Engineer: Which surface of the target, Ribonuclease VapC from Hyphomicrobiales, does this 80-residue minibinder cover?
Target sequence: MSGYLLDTSFLSAFAPDRHRLPSHVLTWVDEQRERGSWHTSSIVVLELEKGIAKLKRSGASAKAARIGEWFERLLTEFDQRILAVDVTIAREAGKLEDAAIAKGFNPGLADVVIASTARVNGMSVLTANVRHFAILDVPYLNPFAEGGSA
Starting binder sequence: DEDSFSQSDFLVELAKFNNAYYDFYDEAEEIYDEQHGSPDYKELIEEVLEKMLEKFKRYGLFFPLFVSIFEAFIEEFLDQ

The two are predicted to dock like this:
């Protein structure tokens, strides 16, 4: 059974930042009753931590506190489903990035690492940013769009 | 439900928590926009806080998030 690897754009849509999720996304997530098959990456943790630090630096203290508490809950609930970037994933990421560059693209390193994590683990990436993954030869899906692209 | 969460169940419950918060925030924002200078303002906001507290007392799984939201709400609408 393949699972999902959630990128930063998908996970951050669930943060308490005054953006209501579309009802079709909530329905779709509820219909995916695959207990224990949803993962994320330590690179997503890095990106969320950076985002919170930026909010604090910009003076958005109340928002940073809300998002920070959400982030702590996320870390607790995902726990072992936060996949580390080990040597196997890092080697795959290097190959995946070079393949994209050879085709004339300039992918972001975080997206390359997320894509390689998904490939190594036989997962599809859940993302709001399909254009970031369309160039990386990895299965992906955007539940925010009608029909999402794989 | 305290003993059974997949990651998808967690995300759905979190979204429900967030949506309830946004409803209270929108209510408070309306009161602020219409009445923040009136003598009734503080009482009106405190009524929203009471409803929020009643709604969220059952959200034990998200208690730290609730505390943070509740404190931020007070700071934004009552301590200005």
């Amino acid at each position: 059974m393949s699972g999902y690897l959630l990128d930063t754009s998908f996970l951050s849509a669930f943060a308490p930042d005054r953006h209501r999720l579309p009802s079709h996304v909530l329905t779709w997530v509820d219909e995916q009753r695959e207990r224990g098959s949803w993962h994320t990456s330590s690179i997503v943790v890095l990106e969320l931590e950076k985002g919170i630090a930026k909010l604090k630096r910009s003076g958005a203290s109340a928002k940073a506190a809300r998002i920070g508490e959400w982030f702590e809950r996320l870390l607790t609930e995902f726990d072992q489903r936060i996949l580390a970037v080990d040597v196997t994933i890092a080697r795959e990421a290097g190959k995946l990035e070079d393949a994209a560059i050879a085709k004339g693209f300039n992918p972001g390193l975080a997206d390359v690492v997320i894509a390689s994590t998904a490939r190594v683990n036989g997962m599809s990436v859940l993302t709001a940013n399909v254009r970031h993954f369309a160039i990386l030869d990895v299965p992906y899906l955007n539940p925010f769009a009608e029909g999402g692209s794989a | 439900d305290e003993d059974s969460f997949s990651q998808s169940d967690f995300l759905v419950e979190l979204a429900k928590f967030n949506n309830a918060y946004y409803d209270f925030y929108d209510e408070a924002e309306e009161i602020y926009d219409e009445q923040h200078g009136s003598p009734d303002y503080k009482e009106l906001i405190e009524e929203v806080l009471e409803k929020m507290l009643e709604k969220f007392k059952r959200y034990g799984l998200f208690f730290p998030l609730f505390v943070s939201i509740f404190e931020a709400f007070i700071e934004e609408f009552l301590d200005q």

Analyst: It covers a groove of helices and loops with mixed chemistry. The target offers nonpolar side chains (L11, F14, L26, V29, W38, W70, L74, F78), a basic loop (R18, R20) and scattered charges such as D30, R66, E69, R73, E77 and R81. The binder's first helix makes most of the contacts, and its third helix adds a few around target R66, E69 and W70. Every structure and every effect on binding discussed here is computed, taken from how a structure prediction model scores the interface; none is measured.

Engineer: The starting design is the current lead. What does L to N at position 65 do?

Analyst: This mutant scores level with the current lead, which stays. Position 65 is on the binder's third helix, where L65 packs against target E69 and W70. N65 keeps E69 but loses W70. Elsewhere, binder E13 and K16 gain salt bridges with target R33 and D30, while binder N18 loses its H-bond to the backbone of target F14. The gains and losses may roughly cancel.

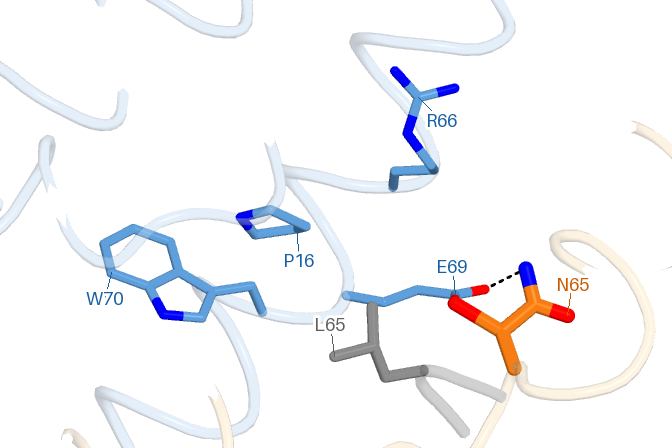
L to N at position 65, with the old side chain in gray, the new one in orange and target residues P16, R66, E69 and W70 in blue. These views use one predicted model apiece and draw its polar contacts as dashes; the discussion ignores those that don't recur across predictions.

Engineer: And N to P at position 19, on the first helix?

Analyst: That mutation is predicted to destabilize the complex severely, so the current lead stays. The backbone of binder N19 makes an H-bond to target R20. The mutant has no reliable predicted pose, so its contacts can't be compared. A likely reason is that proline has no backbone N-H to give and fits poorly inside a helix.

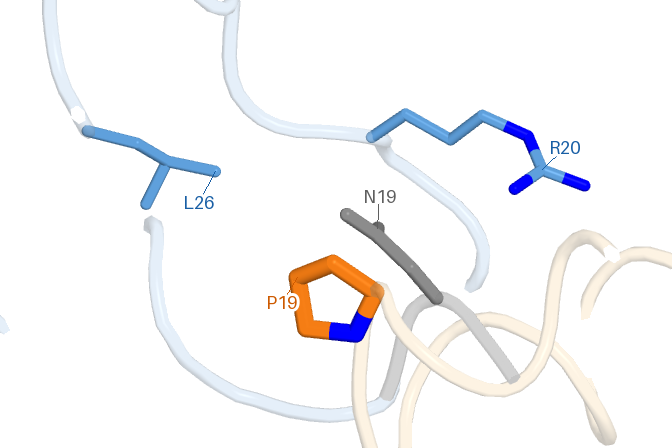
N to P at position 19, laid onto the earlier design's pose, with target residues R20 and L26.

Engineer: Now two mutations together: L to E at position 11 and L to R at position 61.

Analyst: The double mutant scores below the current lead and is dropped. Binder L11, on the first helix, packs against target F14 and W38, while binder L61, in a loop, only grazes R73 and E77. The new pose isn't reliable. A charged E11 probably suits that nonpolar pocket badly, but the pair can't show how much each mutation contributes.

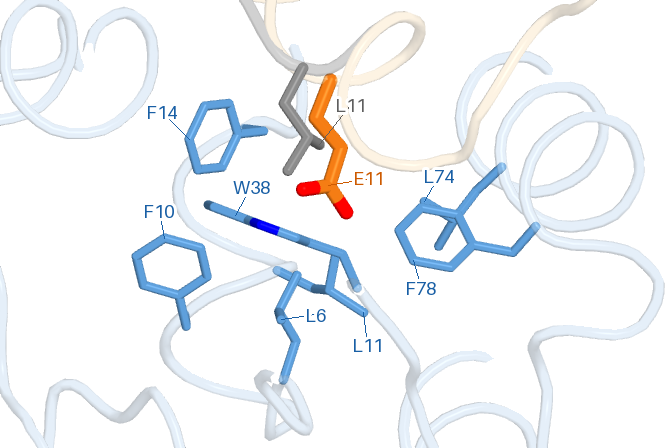
L to E at position 11, laid onto the earlier design's pose, with target residues L6, F10, L11, F14, W38, L74 and F78.

Engineer: What about F to Q at position 62 combined with P to N at position 64?

Analyst: This pair is predicted to destabilize the complex, and the current lead stays. Binder F62, in the loop before the third helix, has no lasting contact with the target; P64, at the start of that helix, has only a slight one with E69. With no dependable pose for the mutant, the contacts explain neither the drop nor which mutation causes it.

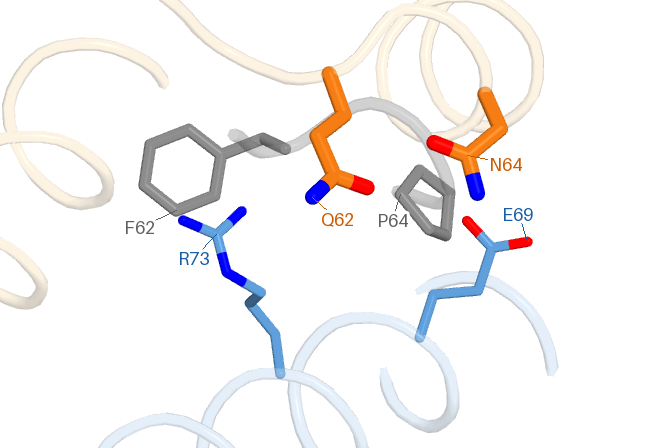
F to Q at position 62 and P to N at position 64, with target residues E69 and R73.

Engineer: Next, S to D at position 6, just ahead of the first helix?

Analyst: The mutant scores below the current lead, which is kept. Binder S6 makes no consistent contact with the target, and D6 comes without a trustworthy pose. The mutation adds a negative charge, but nothing in the contacts says why that should cost anything.

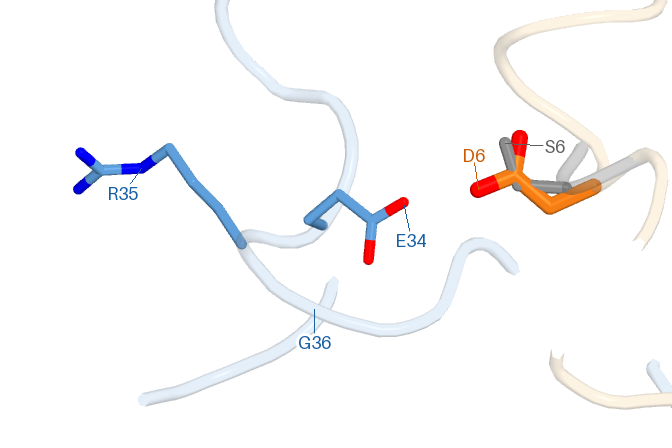
S to D at position 6, with target residues E34, R35 and G36.

Engineer: And L to Y at position 14 together with Y to Q at position 21?

Analyst: Together they are predicted to destabilize the complex, so neither is carried forward. Both positions are on the first helix. Binder L14 packs against target W70, whereas Y21 has no stable contact in this lead. The mutant's pose is uncertain. Y14 is bulkier and more polar than leucine, which may suit the spot less well, but the effects of the two mutations can't be separated.

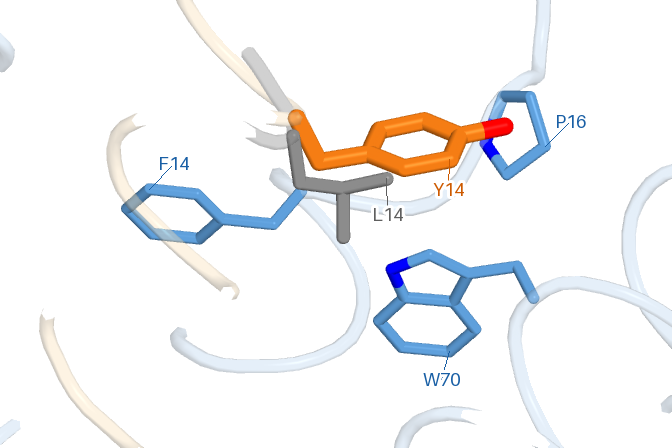
L to Y at position 14, with target residues F14, P16 and W70.

Engineer: What happens with L to D at position 11 alone?

Analyst: It scores far below the current lead, which stays. Binder L11 sits against target F14 and W38, and the model finds no dependable pose once D replaces it. The probable reason is that a short, negatively charged side chain is a poor partner for two aromatic rings.

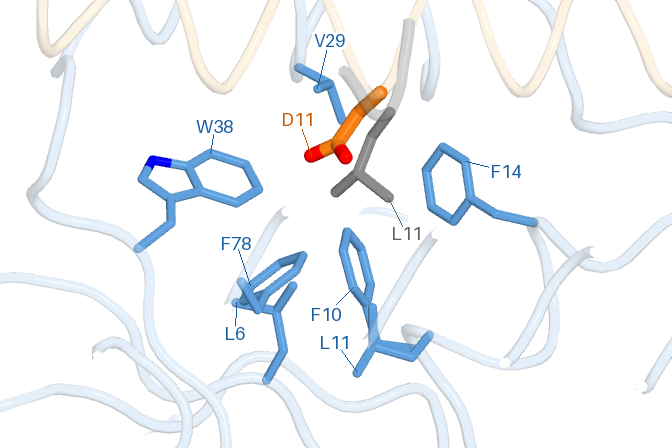
L to D at position 11, laid onto the earlier design's pose, with target residues L6, F10, L11, F14, V29, W38 and F78.

Engineer: And Y to E at position 21 alone?

Analyst: This mutant also scores below the current lead and is set aside. Binder Y21 shows no settled contact with the target here, and E21 has no reliable pose, so the contacts leave the result unexplained. What is certain is that the mutation swaps an aromatic ring for a negative charge.

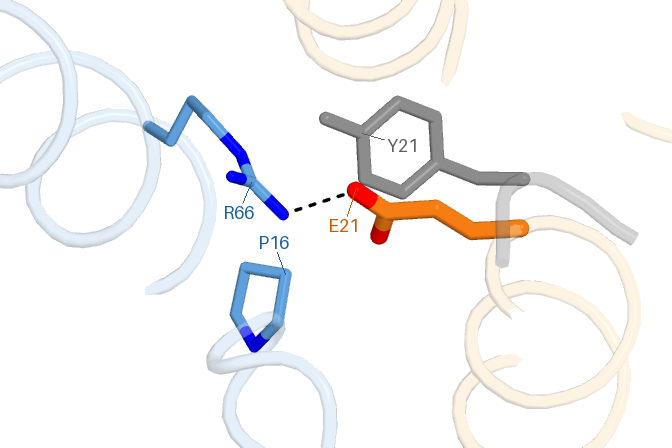
Y to E at position 21, with target residues P16 and R66.

Engineer: Back at position 6, what does S to T do?

Analyst: It is predicted to stabilize the complex, and the mutant becomes the current lead. Neither S6 nor T6 holds a steady contact with the target. Threonine keeps the hydroxyl and adds a methyl group, but the contacts don't reveal where the gain comes from.

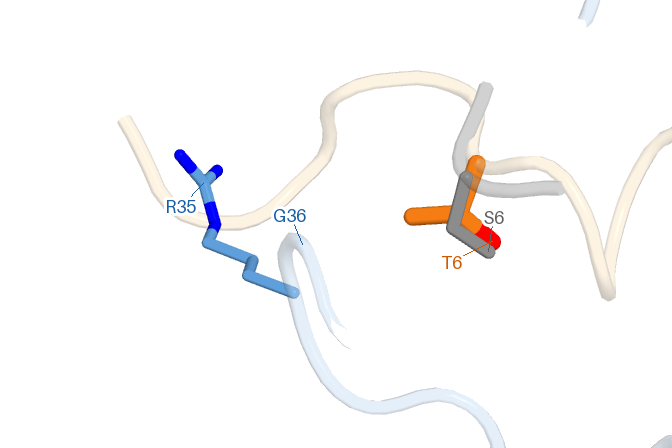
S to T at position 6, with target residues R35 and G36.

Engineer: With T6 in place, what about Y to F at position 21?

Analyst: The mutant scores below the current lead, so Y21 remains. In this lead, binder Y21 packs against target R66; F21 merely skims R18, and binder Y25 loses an H-bond to R18. The only chemical difference is the hydroxyl, so its polarity probably matters, although no H-bond from Y21 to the target is seen.

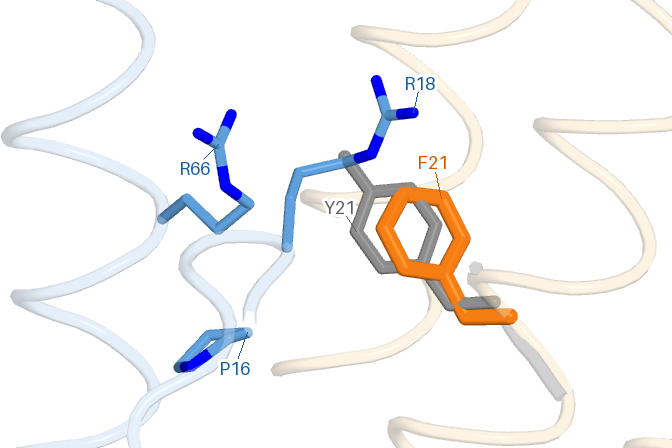
Y to F at position 21, with target residues P16, R18 and R66.

Engineer: Now E to K at position 29, near the end of the first helix?

Analyst: K29 is predicted to destabilize the complex, and the current lead is unchanged. Binder E29 forms a salt bridge with target R18; K29 makes no lasting contact. Nearby, Y21 loses its packing on R66, Y25 its H-bond to R18, and Y22 its H-bond to the backbone of A15, though Y22's own backbone gains one to R20. The likely cause is charge: lysine and R18 are both positive.

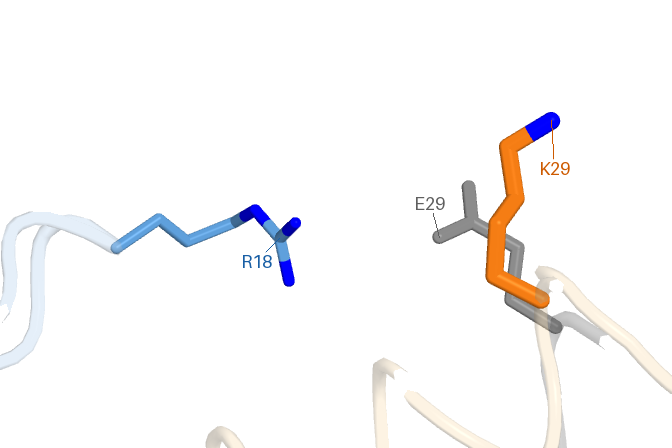
E to K at position 29, with target residue R18.

Engineer: At the other end of that helix, what about Q to M at position 7?

Analyst: It scores above the current lead and takes its place. Binder Q7 makes H-bonds to target R81 and the backbone of E77, and packs on F78. M7 gives up those H-bonds and packs on W38, E77, F78 and R81. Elsewhere, binder S8 gains contact with V29, and L61 and F62 with R73. A nonpolar side chain probably suits W38 and F78 better.

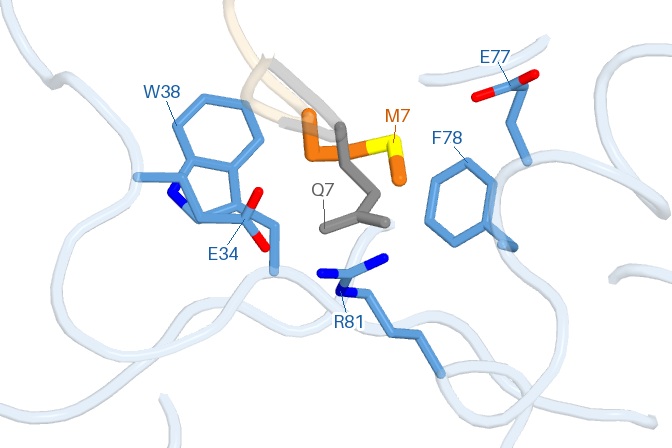
Q to M at position 7, with target residues E34, W38, E77, F78 and R81.

Engineer: And V to H at position 67, on the third helix?

Analyst: This mutant scores below the current lead, which stays. Neither V67 nor H67 has a stable contact with the target. The changes are elsewhere: binder L14 loses F14, both Y21 and L65 lose P16, and S68 gains E69. Those shifts accompany the drop, but don't show how H67 would cause it.

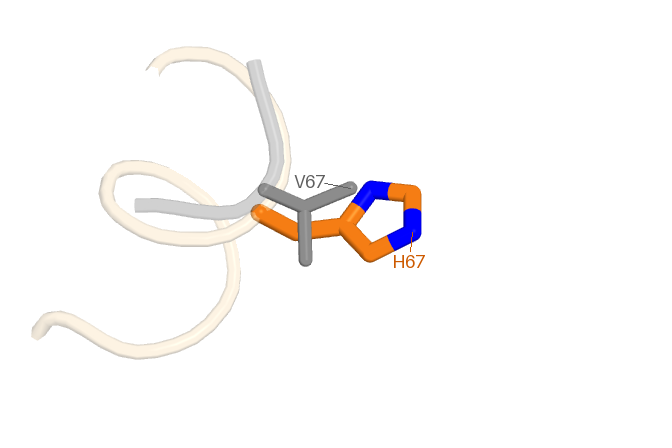
V to H at position 67, where no target residue is close enough to be drawn.

Engineer: What does L to V at position 11 do?

Analyst: V11 is predicted to destabilize the complex strongly, and it is rejected. Binder L11 still packs on target F14 and W38, while the mutant's pose can't be trusted. Valine is nonpolar too, so polarity isn't the issue; its smaller side chain probably fills the pocket less well.

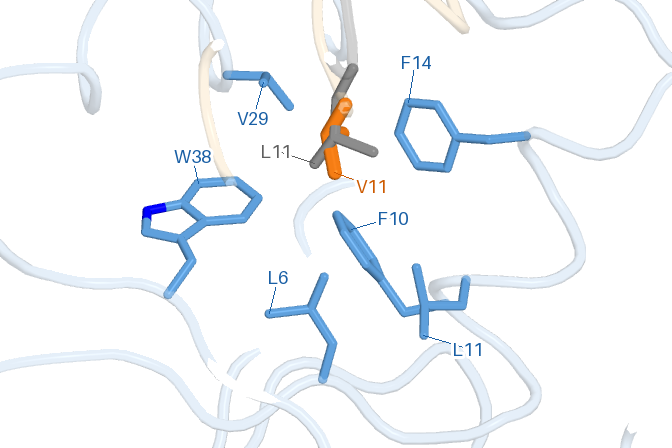
L to V at position 11, with target residues L6, F10, L11, F14, V29 and W38.

Engineer: And M to Y at position 7?

Analyst: The mutant falls far below the current lead, so M7 stays. Binder M7 packs on target W38, E77, F78 and R81, and no dependable pose replaces that arrangement. Tyrosine's rigid ring may be harder to accommodate than methionine's slim, flexible chain.

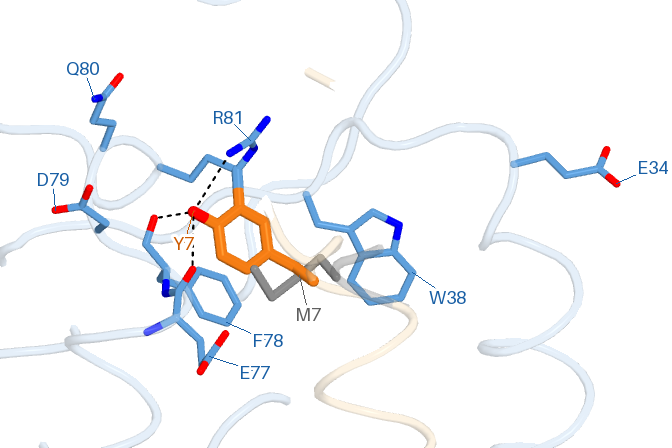
M to Y at position 7, with target residues E34, W38, E77, F78, D79, Q80 and R81.

Engineer: Next, L to F at position 11 together with P to D at position 64?

Analyst: The pair scores above the current lead and replaces it. Binder F11 keeps target F14 and W38 and adds L6, L11, L74 and F78. D64 lies close to E69, which has the same charge, and binder L61 loses its contacts with R73. The larger aromatic F11 is the likelier source of the gain, but neither mutation is tested alone.

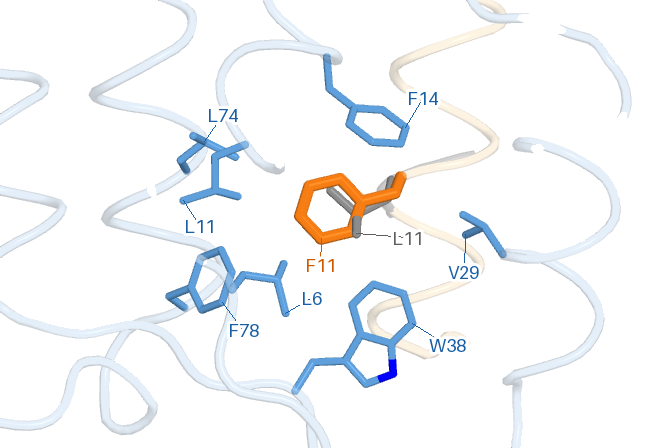
L to F at position 11, with target residues L6, L11, F14, V29, W38, L74 and F78.

Engineer: And A to S at position 72, further along the third helix?

Analyst: It makes essentially no difference, so the current lead stays. Binder A72 just grazes target A62; S72 grazes A62 and R66, and binder Y25 regains an H-bond to R18. A small side chain replacing another at the edge of the interface probably changes little.

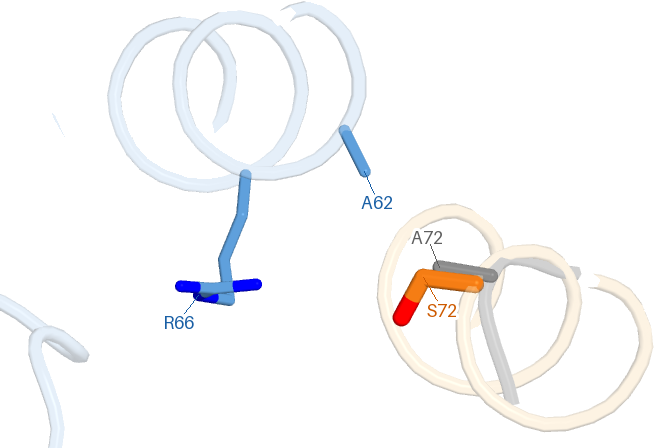
A to S at position 72, with target residues A62 and R66.

Engineer: Which design is best overall?

Analyst: The current lead, carrying T6, M7, F11 and D64. It scores far above the starting design, with a confidently predicted interface.
Final binder sequence: DEDSFTMSDFFVELAKFNNAYYDFYDEAEEIYDEQHGSPDYKELIEEVLEKMLEKFKRYGLFFDLFVSIFEAFIEEFLDQ

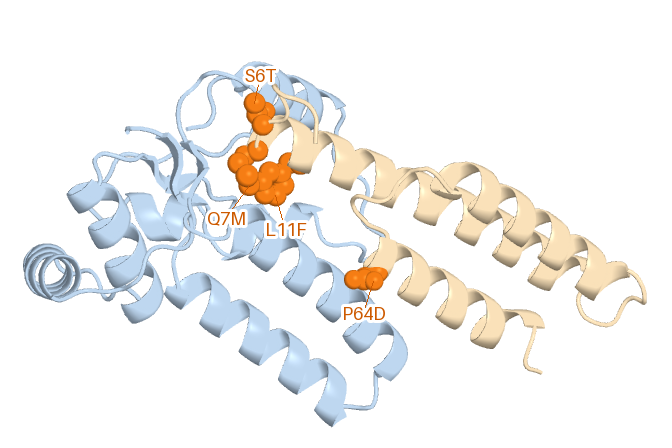
The whole final complex, with the target in pale blue, the binder in pale orange and the side chains that differ from the start as orange spheres.

Engineer: So what does this target want from a binder?

Analyst: The predictions favor a first helix that is nonpolar at one end and acidic at the other. Position 11 needs a large nonpolar side chain for the pocket around target F14 and W38: V and D score far lower, E fails alongside R61, and F does well alongside D64. Position 7 favors slim, flexible M over Q, and Y is best avoided.

Toward the basic loop, E29 pairs with target R18, and K there is unfavorable. D23 and D26 also form salt bridges with that loop, though no mutation tests them. Position 19 should keep a residue that can offer its backbone N-H to R20, so not proline. Y21 is worth keeping, since F and E both score lower, as does Q paired with Y14.

The third helix gives a mixed picture. Positions 65 and 72 tolerate the polar changes tried, whereas H67 is unfavorable for no visible reason. The roles of positions 62 and 64 remain unresolved, because they change only in combinations. At position 6, T is favored and D is not, and the contacts don't say why.